Q: What is the target, and where does the binder sit on it?

A: The target is 2,4-dihydroxyhept-2-ene-1,7-dioic acid aldolase from Alphaproteobacteria, or possibly one domain of it. The binder, a 122-residue nanobody, is modelled against a site of helices and neighbouring loops. All structures and outcomes here are computed, with no experiment behind them.

Q: Here is the target sequence: MNRLITRGAVTTPTASRYLTQLCKHFAHKIPVEYGANSGRADFPGGSCHFDADDATLSLRLEADSEQSLQHIKAVVEDHLVRFGWRESLNITWESR

And here is the starting nanobody: QVQLQESGGGLVQPGGSLRLSCAASGFTIKDYITYWVRQAPEKGLEWVSTINAIRGTAYYKDSVKGRFTVSRDNAKNTLYLQMNSLKPEDAAQYYCARESLPDGLVFSFKYRGQGTQVTVSS

This is the structural model for those sequences.
């Protein structure tokens, strides 16, 4: 079993709102548990954990393969950018 | 009606370069997560790169990182793979693929072209 982890962060004053939007959207398709400031979405091959404070949406991805890890990054980024179209959101990933 | 057509393969020596193209029709390439995948004779289908939809950010398999670069021309509805410093282990039939659904929640390589052959030998 090979577990890969990466972390991302987004600076935004509305982190909790984006967390809720992401989790609500993903919950239609995959298992999700969330509250106002924390959440977890279980993707095929991995998971993404969300944490929100007043300034930052924090992301922690776990995956069973390079393919799953990079795919979850791509999916989460696409959805966050769509929901935050009024802001110029950028995810800073710890290792690329 | 969804079609992907790969081209640009060929024979190259180790250390050489090739640029592959993937012309898409029947859909708008920026609306879907897309992939480069490859298949060598003794291996199954191997993931190489994922390209997200909105920004076209590319994510790579570690063994090709720094050697392969994906680019996308939305006006031509075409995806490219620039392959530098090619190694014998890169020899394979290369395919571009599109996700089955536009939200990217299920890996699928169902929509792919015929592929283009990359051969690396001295």
């Amino acid at each position: 079993m090979n577990r890969l982890i990466t972390r991302g962060a987004v600076t935004t004053p509305t982190a909790s709102r984006y967390l809720t939007q992401l989790c609500k959207h993903f919950a239609h398709k995959i298992p999700v548990e969330y509250g106002a400031n924390s959440g977890r979405a279980d993707f095929p091959g991995g998971s993404c954990h969300f944490d929100a404070d007043d300034a930052t949406l924090s992301l922690r991805l776990e995956a069973d393969s390079e393919q799953s890890l990079q795919h979850i990054k791509a999916v989460v980024e696409d959805h966050l950018v769509r929901f935050g179209w009024r802001e110029s959101l950028n995810i800073t990933w710890e290792s690329r | 009606q969804v079609q992907l057509q790969e081209s640009g393969g060929g024979l190259v020596q180790p250390g050489g370069s090739l640029r592959l193209s993937c012309a898409a029709s029947g859909f708008t390439i920026k609306d879907y997560i897309t992939y480069w995948v490859r298949q060598a004779p003794e291996k199954g289908l191997e993931w190489v790169s994922t390209i997200n939809a909105i920004r076209g950010t590319a994510y790579y398999k570690d063994s090709v990182k720094g050697r392969f670069t994906v680019s996308r021309d939305n006006a031509k509805n075409t995806l490219y793979l620039q392959m530098n410093s090619l190694k014998p282990e890169d020899a394979a039939q290369y395919y571009c693929a599109r996700e089955s659904l536009p939200d990217g929640l299920v890996f699928s390589f169902k929509y792919r072209g015929q592929g283009t052959q990359v051969t690396v030998s001295s």

How do they meet?

A: Numbering runs sequentially along each chain, without an antibody scheme. A target helix spanning roughly Glu66 to Arg82 meets the nanobody's framework and all three binding loops, CDR1 to CDR3. CDR3 also reaches target Phe26, Lys29 and Phe43. Each step makes one replacement in the nanobody and is compared with the parent, the best design so far.

Q: In which direction does p.Arg55Leu, in CDR2, shift affinity?

A: Neither; predicted affinity is about unchanged, and the parent stays. Arginine forms a salt bridge with target Glu77 and hydrogen bonds with target Asn90 and the Leu89 backbone. Leucine keeps only the contact with target Val81, which suggests that those polar links add little net benefit.

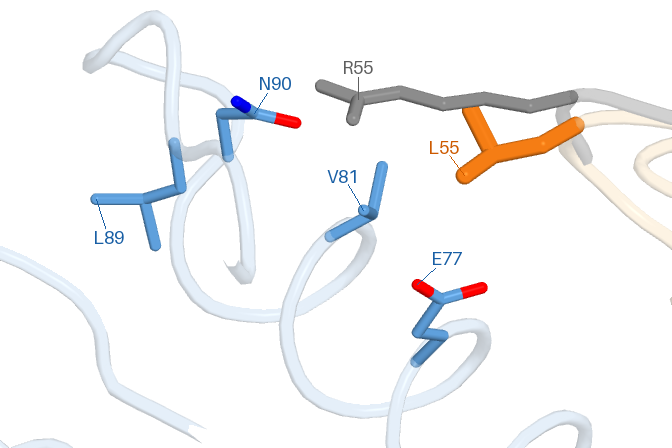
Close-up of p.Arg55Leu, with the old side chain gray, the new one orange, and target Glu77, Val81, Leu89 and Asn90 blue. These views use one predicted model apiece and draw its polar contacts as dashes; only those that persist from model to model count as bonds in the text.

Q: Should I worry about binding with p.Ile54Asn, in CDR2?

A: Yes, binding is predicted to worsen greatly. Isoleucine rests against target Asp78 and Arg82 while its backbone hydrogen-bonds to Asp78. The variant cannot be placed reliably on the target, so it is only an inference that a small polar amide fails to supply the packing needed here.

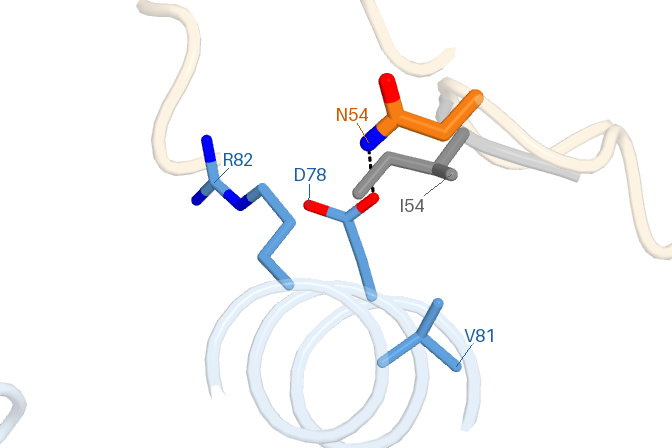
The p.Ile54Asn replacement beside target Asp78, Val81 and Arg82.

Q: How does p.Asn52Arg, in the same loop, compare with the parent?

A: It falls far short in predicted affinity. Asparagine fits against target Ala74 and Asp78 and hydrogen-bonds to Glu77. No dependable arrangement emerges with arginine, which may be too long for a position so near the helix, despite the acidic neighbours.

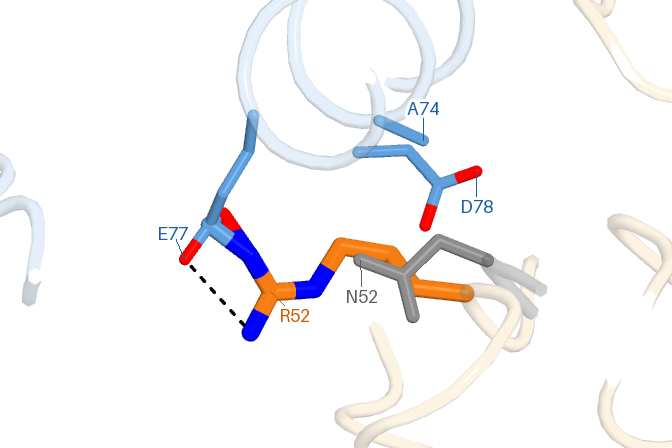
The p.Asn52Arg replacement beside target Ala74, Glu77 and Asp78.

Q: Does p.Phe107Pro, in CDR3, lose or gain affinity?

A: It gains a great deal of predicted affinity and becomes the parent. Phenylalanine contacts target Ser68 and His71, and proline keeps only His71, so the contacts do not explain the gain. Proline restricts the backbone and may favor a loop shape that suits the site.

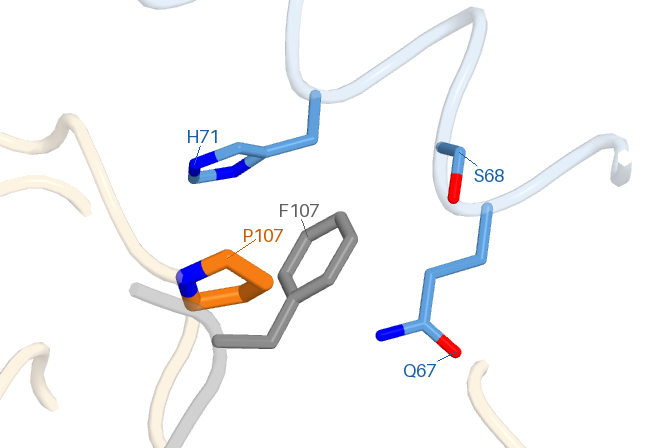
The p.Phe107Pro replacement with target Gln67, Ser68 and His71.

Q: So if I introduce p.Leu101Thr in CDR3, does binding go down?

A: No, predicted binding goes up, and the replacement is carried forward. Leucine has no lasting contact with the target, whereas threonine, with its hydroxyl group, hydrogen-bonds to target Lys29. Binder Pro107 also picks up target Pro44, while binder Ile33 loses target His71. The new bond may help, but so may simply removing the leucine.

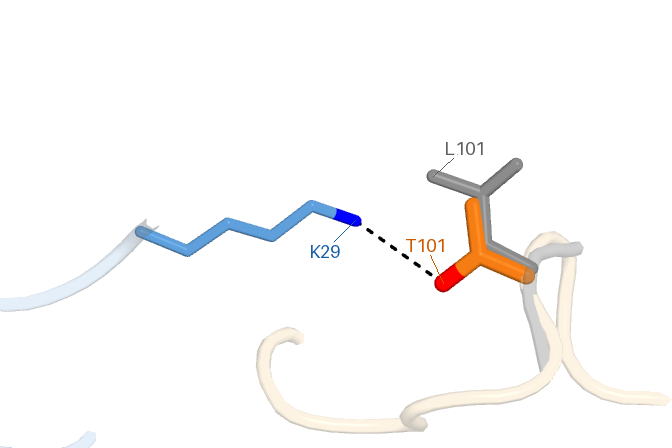
The p.Leu101Thr replacement with target Lys29.

Q: Which way does p.Asp103Glu, also in CDR3, move affinity?

A: Neither way; modelled affinity is much the same, and the parent stays. Aspartate lies against target Lys29 in a salt bridge, while the longer glutamate only grazes target His25, Val75 and His79. Binder Thr101 loses its bond to Lys29 too, so these polar links appear dispensable.

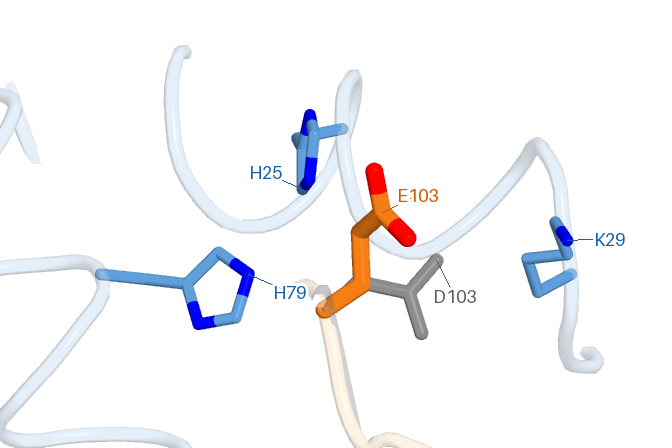
The p.Asp103Glu replacement with target His25, Lys29 and His79.

Q: Is p.Leu105Tyr, further along CDR3, a concern for binding?

A: Yes, binding is expected to weaken. Leucine sits against target Phe26 and Lys29. Tyrosine keeps both, reaches target Val75 and His79, and hydrogen-bonds to His25. However, binder Thr101 loses its bond to target Lys29, binder Asp103 its packing there, and binder Val106 its contact with target Pro44. Fitting the larger ring probably costs the loop more than it earns.

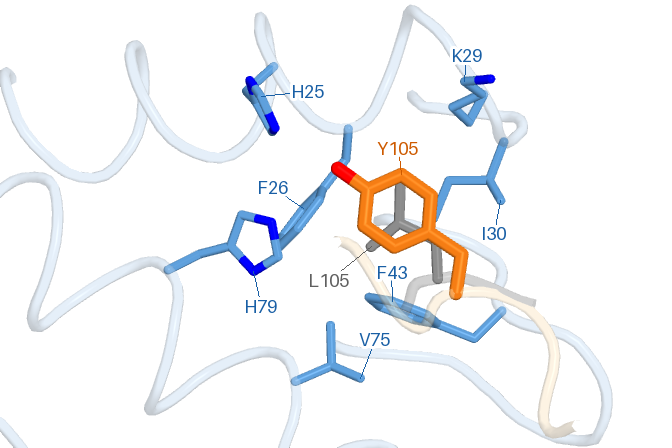
The p.Leu105Tyr replacement among target His25, Phe26, Lys29, Phe43, Val75 and His79.

Q: How does p.Ile54Met, back in CDR2, measure up to the parent?

A: It matches the parent closely in predicted affinity and is not adopted. Methionine preserves isoleucine's backbone bond to target Asp78 and its packing with Asp78, Val81 and Arg82, though binder Thr101 loses its bond to target Lys29. Together with the asparagine result, this suggests that hydrophobic character matters more here than exact shape.

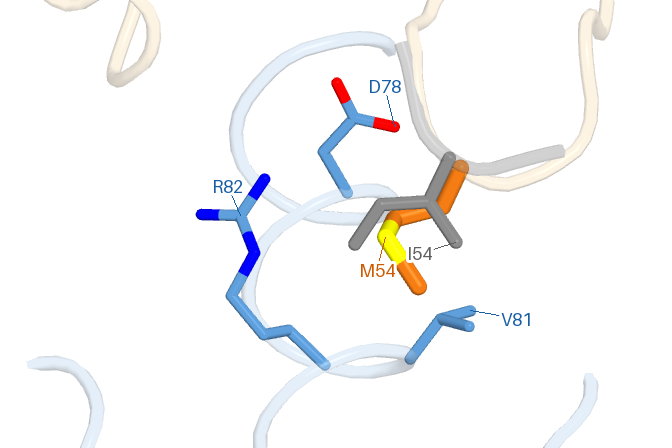
The p.Ile54Met replacement beside target Asp78, Val81 and Arg82.

Q: Is affinity lost or gained with p.Thr101Tyr, in CDR3?

A: Neither gain nor loss is predicted, so threonine stays. Tyrosine gives up the hydrogen bond to target Lys29 and merely brushes that residue. That bond is therefore unlikely to be the whole reason threonine outranks leucine.

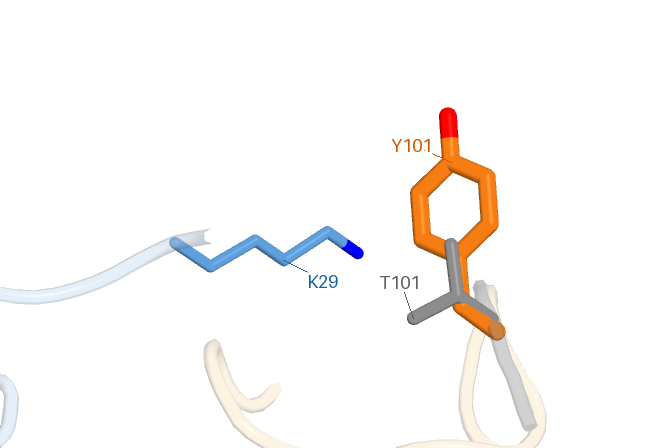
The p.Thr101Tyr replacement with target Lys29.

Q: If I make p.Asn52Ser in CDR2, does binding drop?

A: No, computed binding improves, and this is the new parent. Serine retains the contact with target Ala74 and the hydrogen bond to Glu77, but leaves Asp78. Binder Ile33 gains target Ala74, and binder Leu105 gains target Phe43. Binder Arg55 loses its salt bridge to target Glu77, and binder Thr101 its bond to target Lys29. A smaller residue may let the nanobody settle better, which also fits arginine's poor showing here.

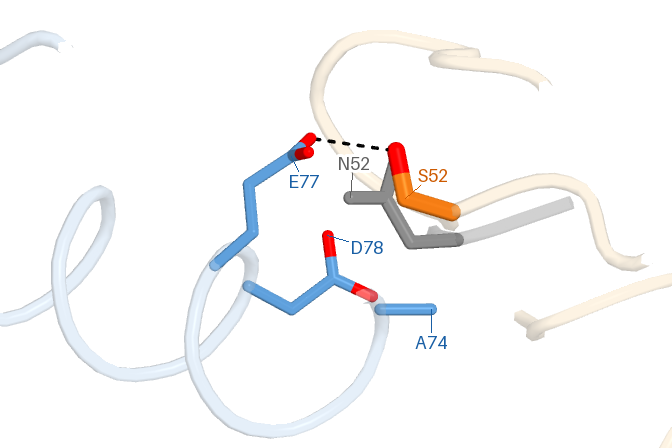
The p.Asn52Ser replacement beside target Ala74, Glu77 and Asp78.

Q: In which direction does p.Arg55Gly, in CDR2, take affinity?

A: Downward; affinity is predicted to drop. In this parent, arginine leans on target Val81 and hydrogen-bonds to the Leu89 backbone. Glycine only skims target Glu77 and Asp78, and packing is lost between binder Ile54 and target Asp78 and between binder Leu105 and target Phe43. Since leucine is tolerated in an earlier parent, the likely cost is uncovering Val81 or loosening the loop.

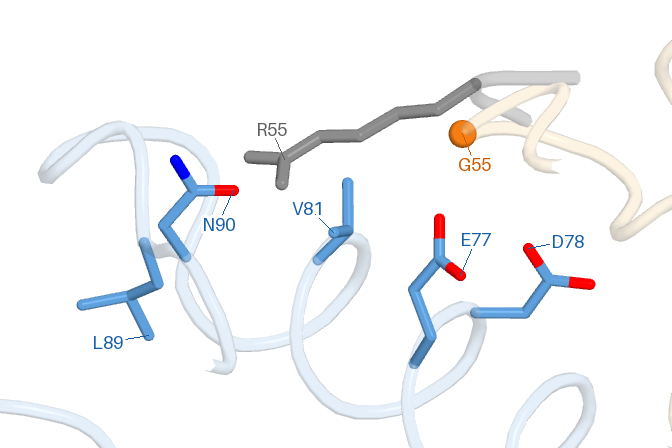
The p.Arg55Gly replacement with target Glu77, Asp78, Val81, Leu89 and Asn90.

Q: Should I worry about p.Gly104Ala, in CDR3?

A: No, it is predicted to leave binding about the same, and the parent stays. Glycine's backbone hydrogen-bonds to target His71, whereas alanine has only glancing contact with His71 and Val75. Binder Asp103 gains a backbone bond to target Lys29 and a salt bridge to target Arg82, and binder Leu105 trades target Phe43 for Ile30. These shifts may cancel out.

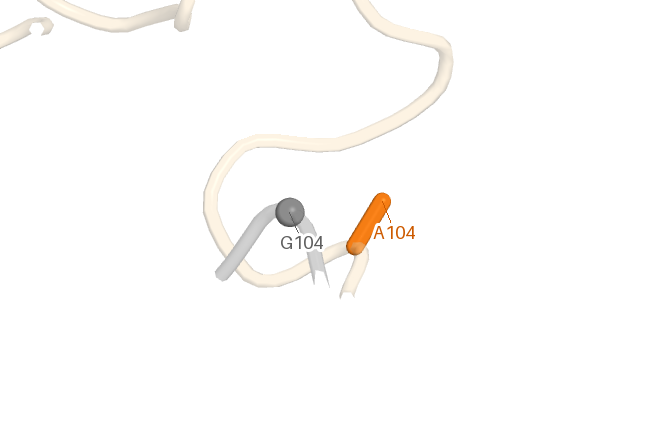
Close-up of the p.Gly104Ala replacement.

Q: How does p.Tyr59Ile, in CDR2, compare with the parent?

A: Its predicted affinity falls far below the parent's. Tyrosine lies along target Gln70, Lys73 and Ala74 and hydrogen-bonds to Glu77; isoleucine reaches only Gln70. Binder Tyr35 also loses target His71, and binder Ser52 loses target Ala74. A short branched chain apparently cannot replace a broad ring with a polar tip.

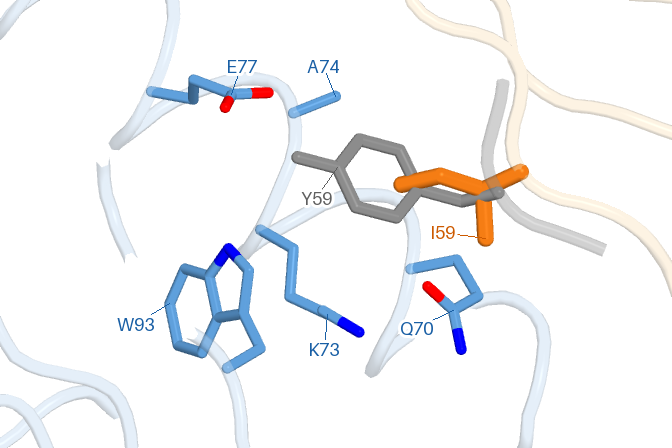
The p.Tyr59Ile replacement with target Gln70, Lys73, Ala74, Glu77 and Trp93.

Q: Does p.Thr50Lys, in CDR2, lose or gain affinity?

A: It loses heavily in predicted affinity. Threonine sits at the edge of contact with target Gln70, His71 and Ala74. Lysine presses against His71 and hydrogen-bonds to it, while binder Tyr35 loses those same interactions. New contacts from binder Lys65 to target Arg96 and binder Glu99 to target His71 do not compensate. Burying a long, charged chain here is probably costly.

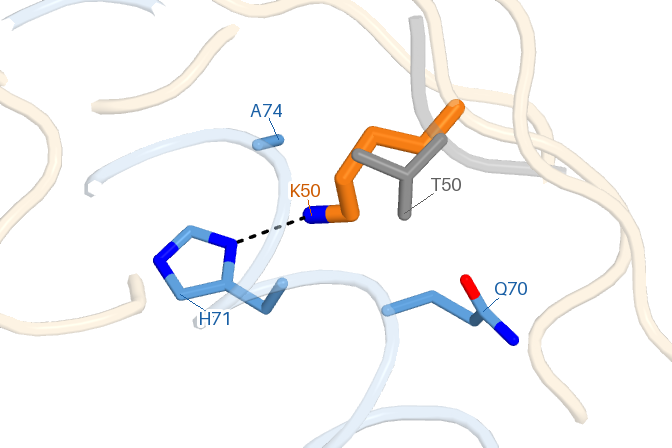
The p.Thr50Lys replacement with target Gln70, His71 and Ala74.

Q: So with p.Tyr35Arg, in CDR1, does binding go down?

A: No, predicted binding holds steady, and the parent stays. Tyrosine's packing and hydrogen bond with target His71 disappear, and arginine scarcely reaches target Gln67. Binder Glu99 now meets His71, perhaps compensating. Losing the Tyr35 contacts alone thus seems insufficient to explain the previous step.

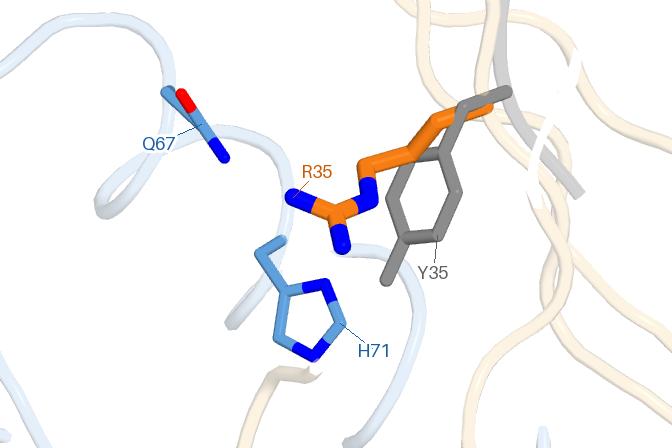
The p.Tyr35Arg replacement with target Gln67 and His71.

Q: Which way does p.Tyr59His, in CDR2, shift affinity?

A: Downward; modelled affinity drops. Like tyrosine, histidine contacts target Gln70 and Lys73 and hydrogen-bonds to Glu77. It adds a bond to Gln70 but misses Ala74, and binder Ser52 and Thr57 lose their bonds to target Glu77. The smaller ring appears to do only part of tyrosine's job.

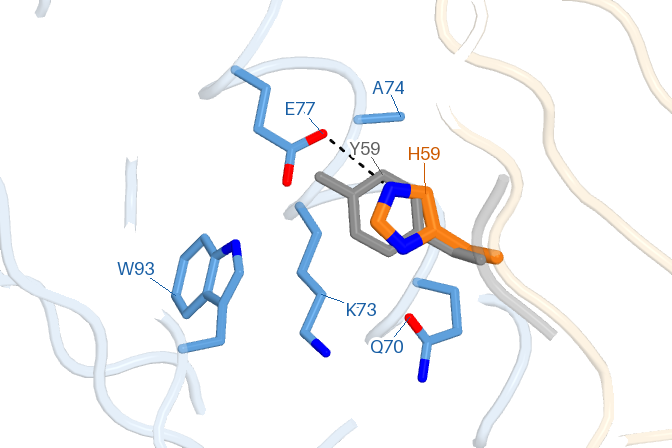
The p.Tyr59His replacement with target Gln70, Lys73, Ala74, Glu77 and Trp93.

Q: Which design ranks highest overall?

A: The one combining p.Phe107Pro, p.Leu101Thr and p.Asn52Ser. Its predicted binding is far better than the starting nanobody's, and its interface is modelled with confidence.

Its sequence is: QVQLQESGGGLVQPGGSLRLSCAASGFTIKDYITYWVRQAPEKGLEWVSTISAIRGTAYYKDSVKGRFTVSRDNAKNTLYLQMNSLKPEDAAQYYCARESTPDGLVPSFKYRGQGTQVTVSS

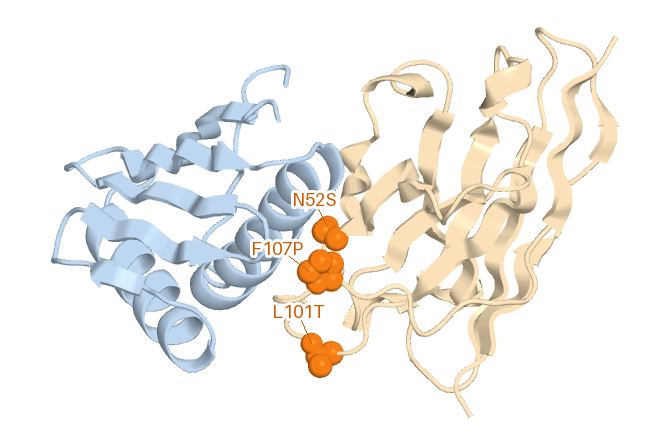
The whole final complex, with the target pale blue, the nanobody pale orange, and side chains that differ from the start as orange spheres.

Q: What does this target want from a binder?

A: The predictions favor a close fit between CDR2 and the target helix from Gln70 to Arg82. On the binder, that means tyrosine at 59, a small polar serine at 52, a hydrophobic residue such as isoleucine or methionine at 54, and enough side chain at 55 to cover target Val81. In CDR3 they favor proline over phenylalanine at 107, threonine or tyrosine at 101, and leucine over tyrosine at 105, beside target Phe26 and Phe43. Framework Trp47, Lys61 and Asp62 meet the target around Glu66, though no step probes them.

Individual polar links from binder positions 35, 55, 101, 103 and 104 appear negotiable. The predictions disfavor long, positively charged chains at 50 and 52, asparagine at 54, glycine at 55, and smaller substitutes for Tyr59, especially one with neither a ring nor a polar group.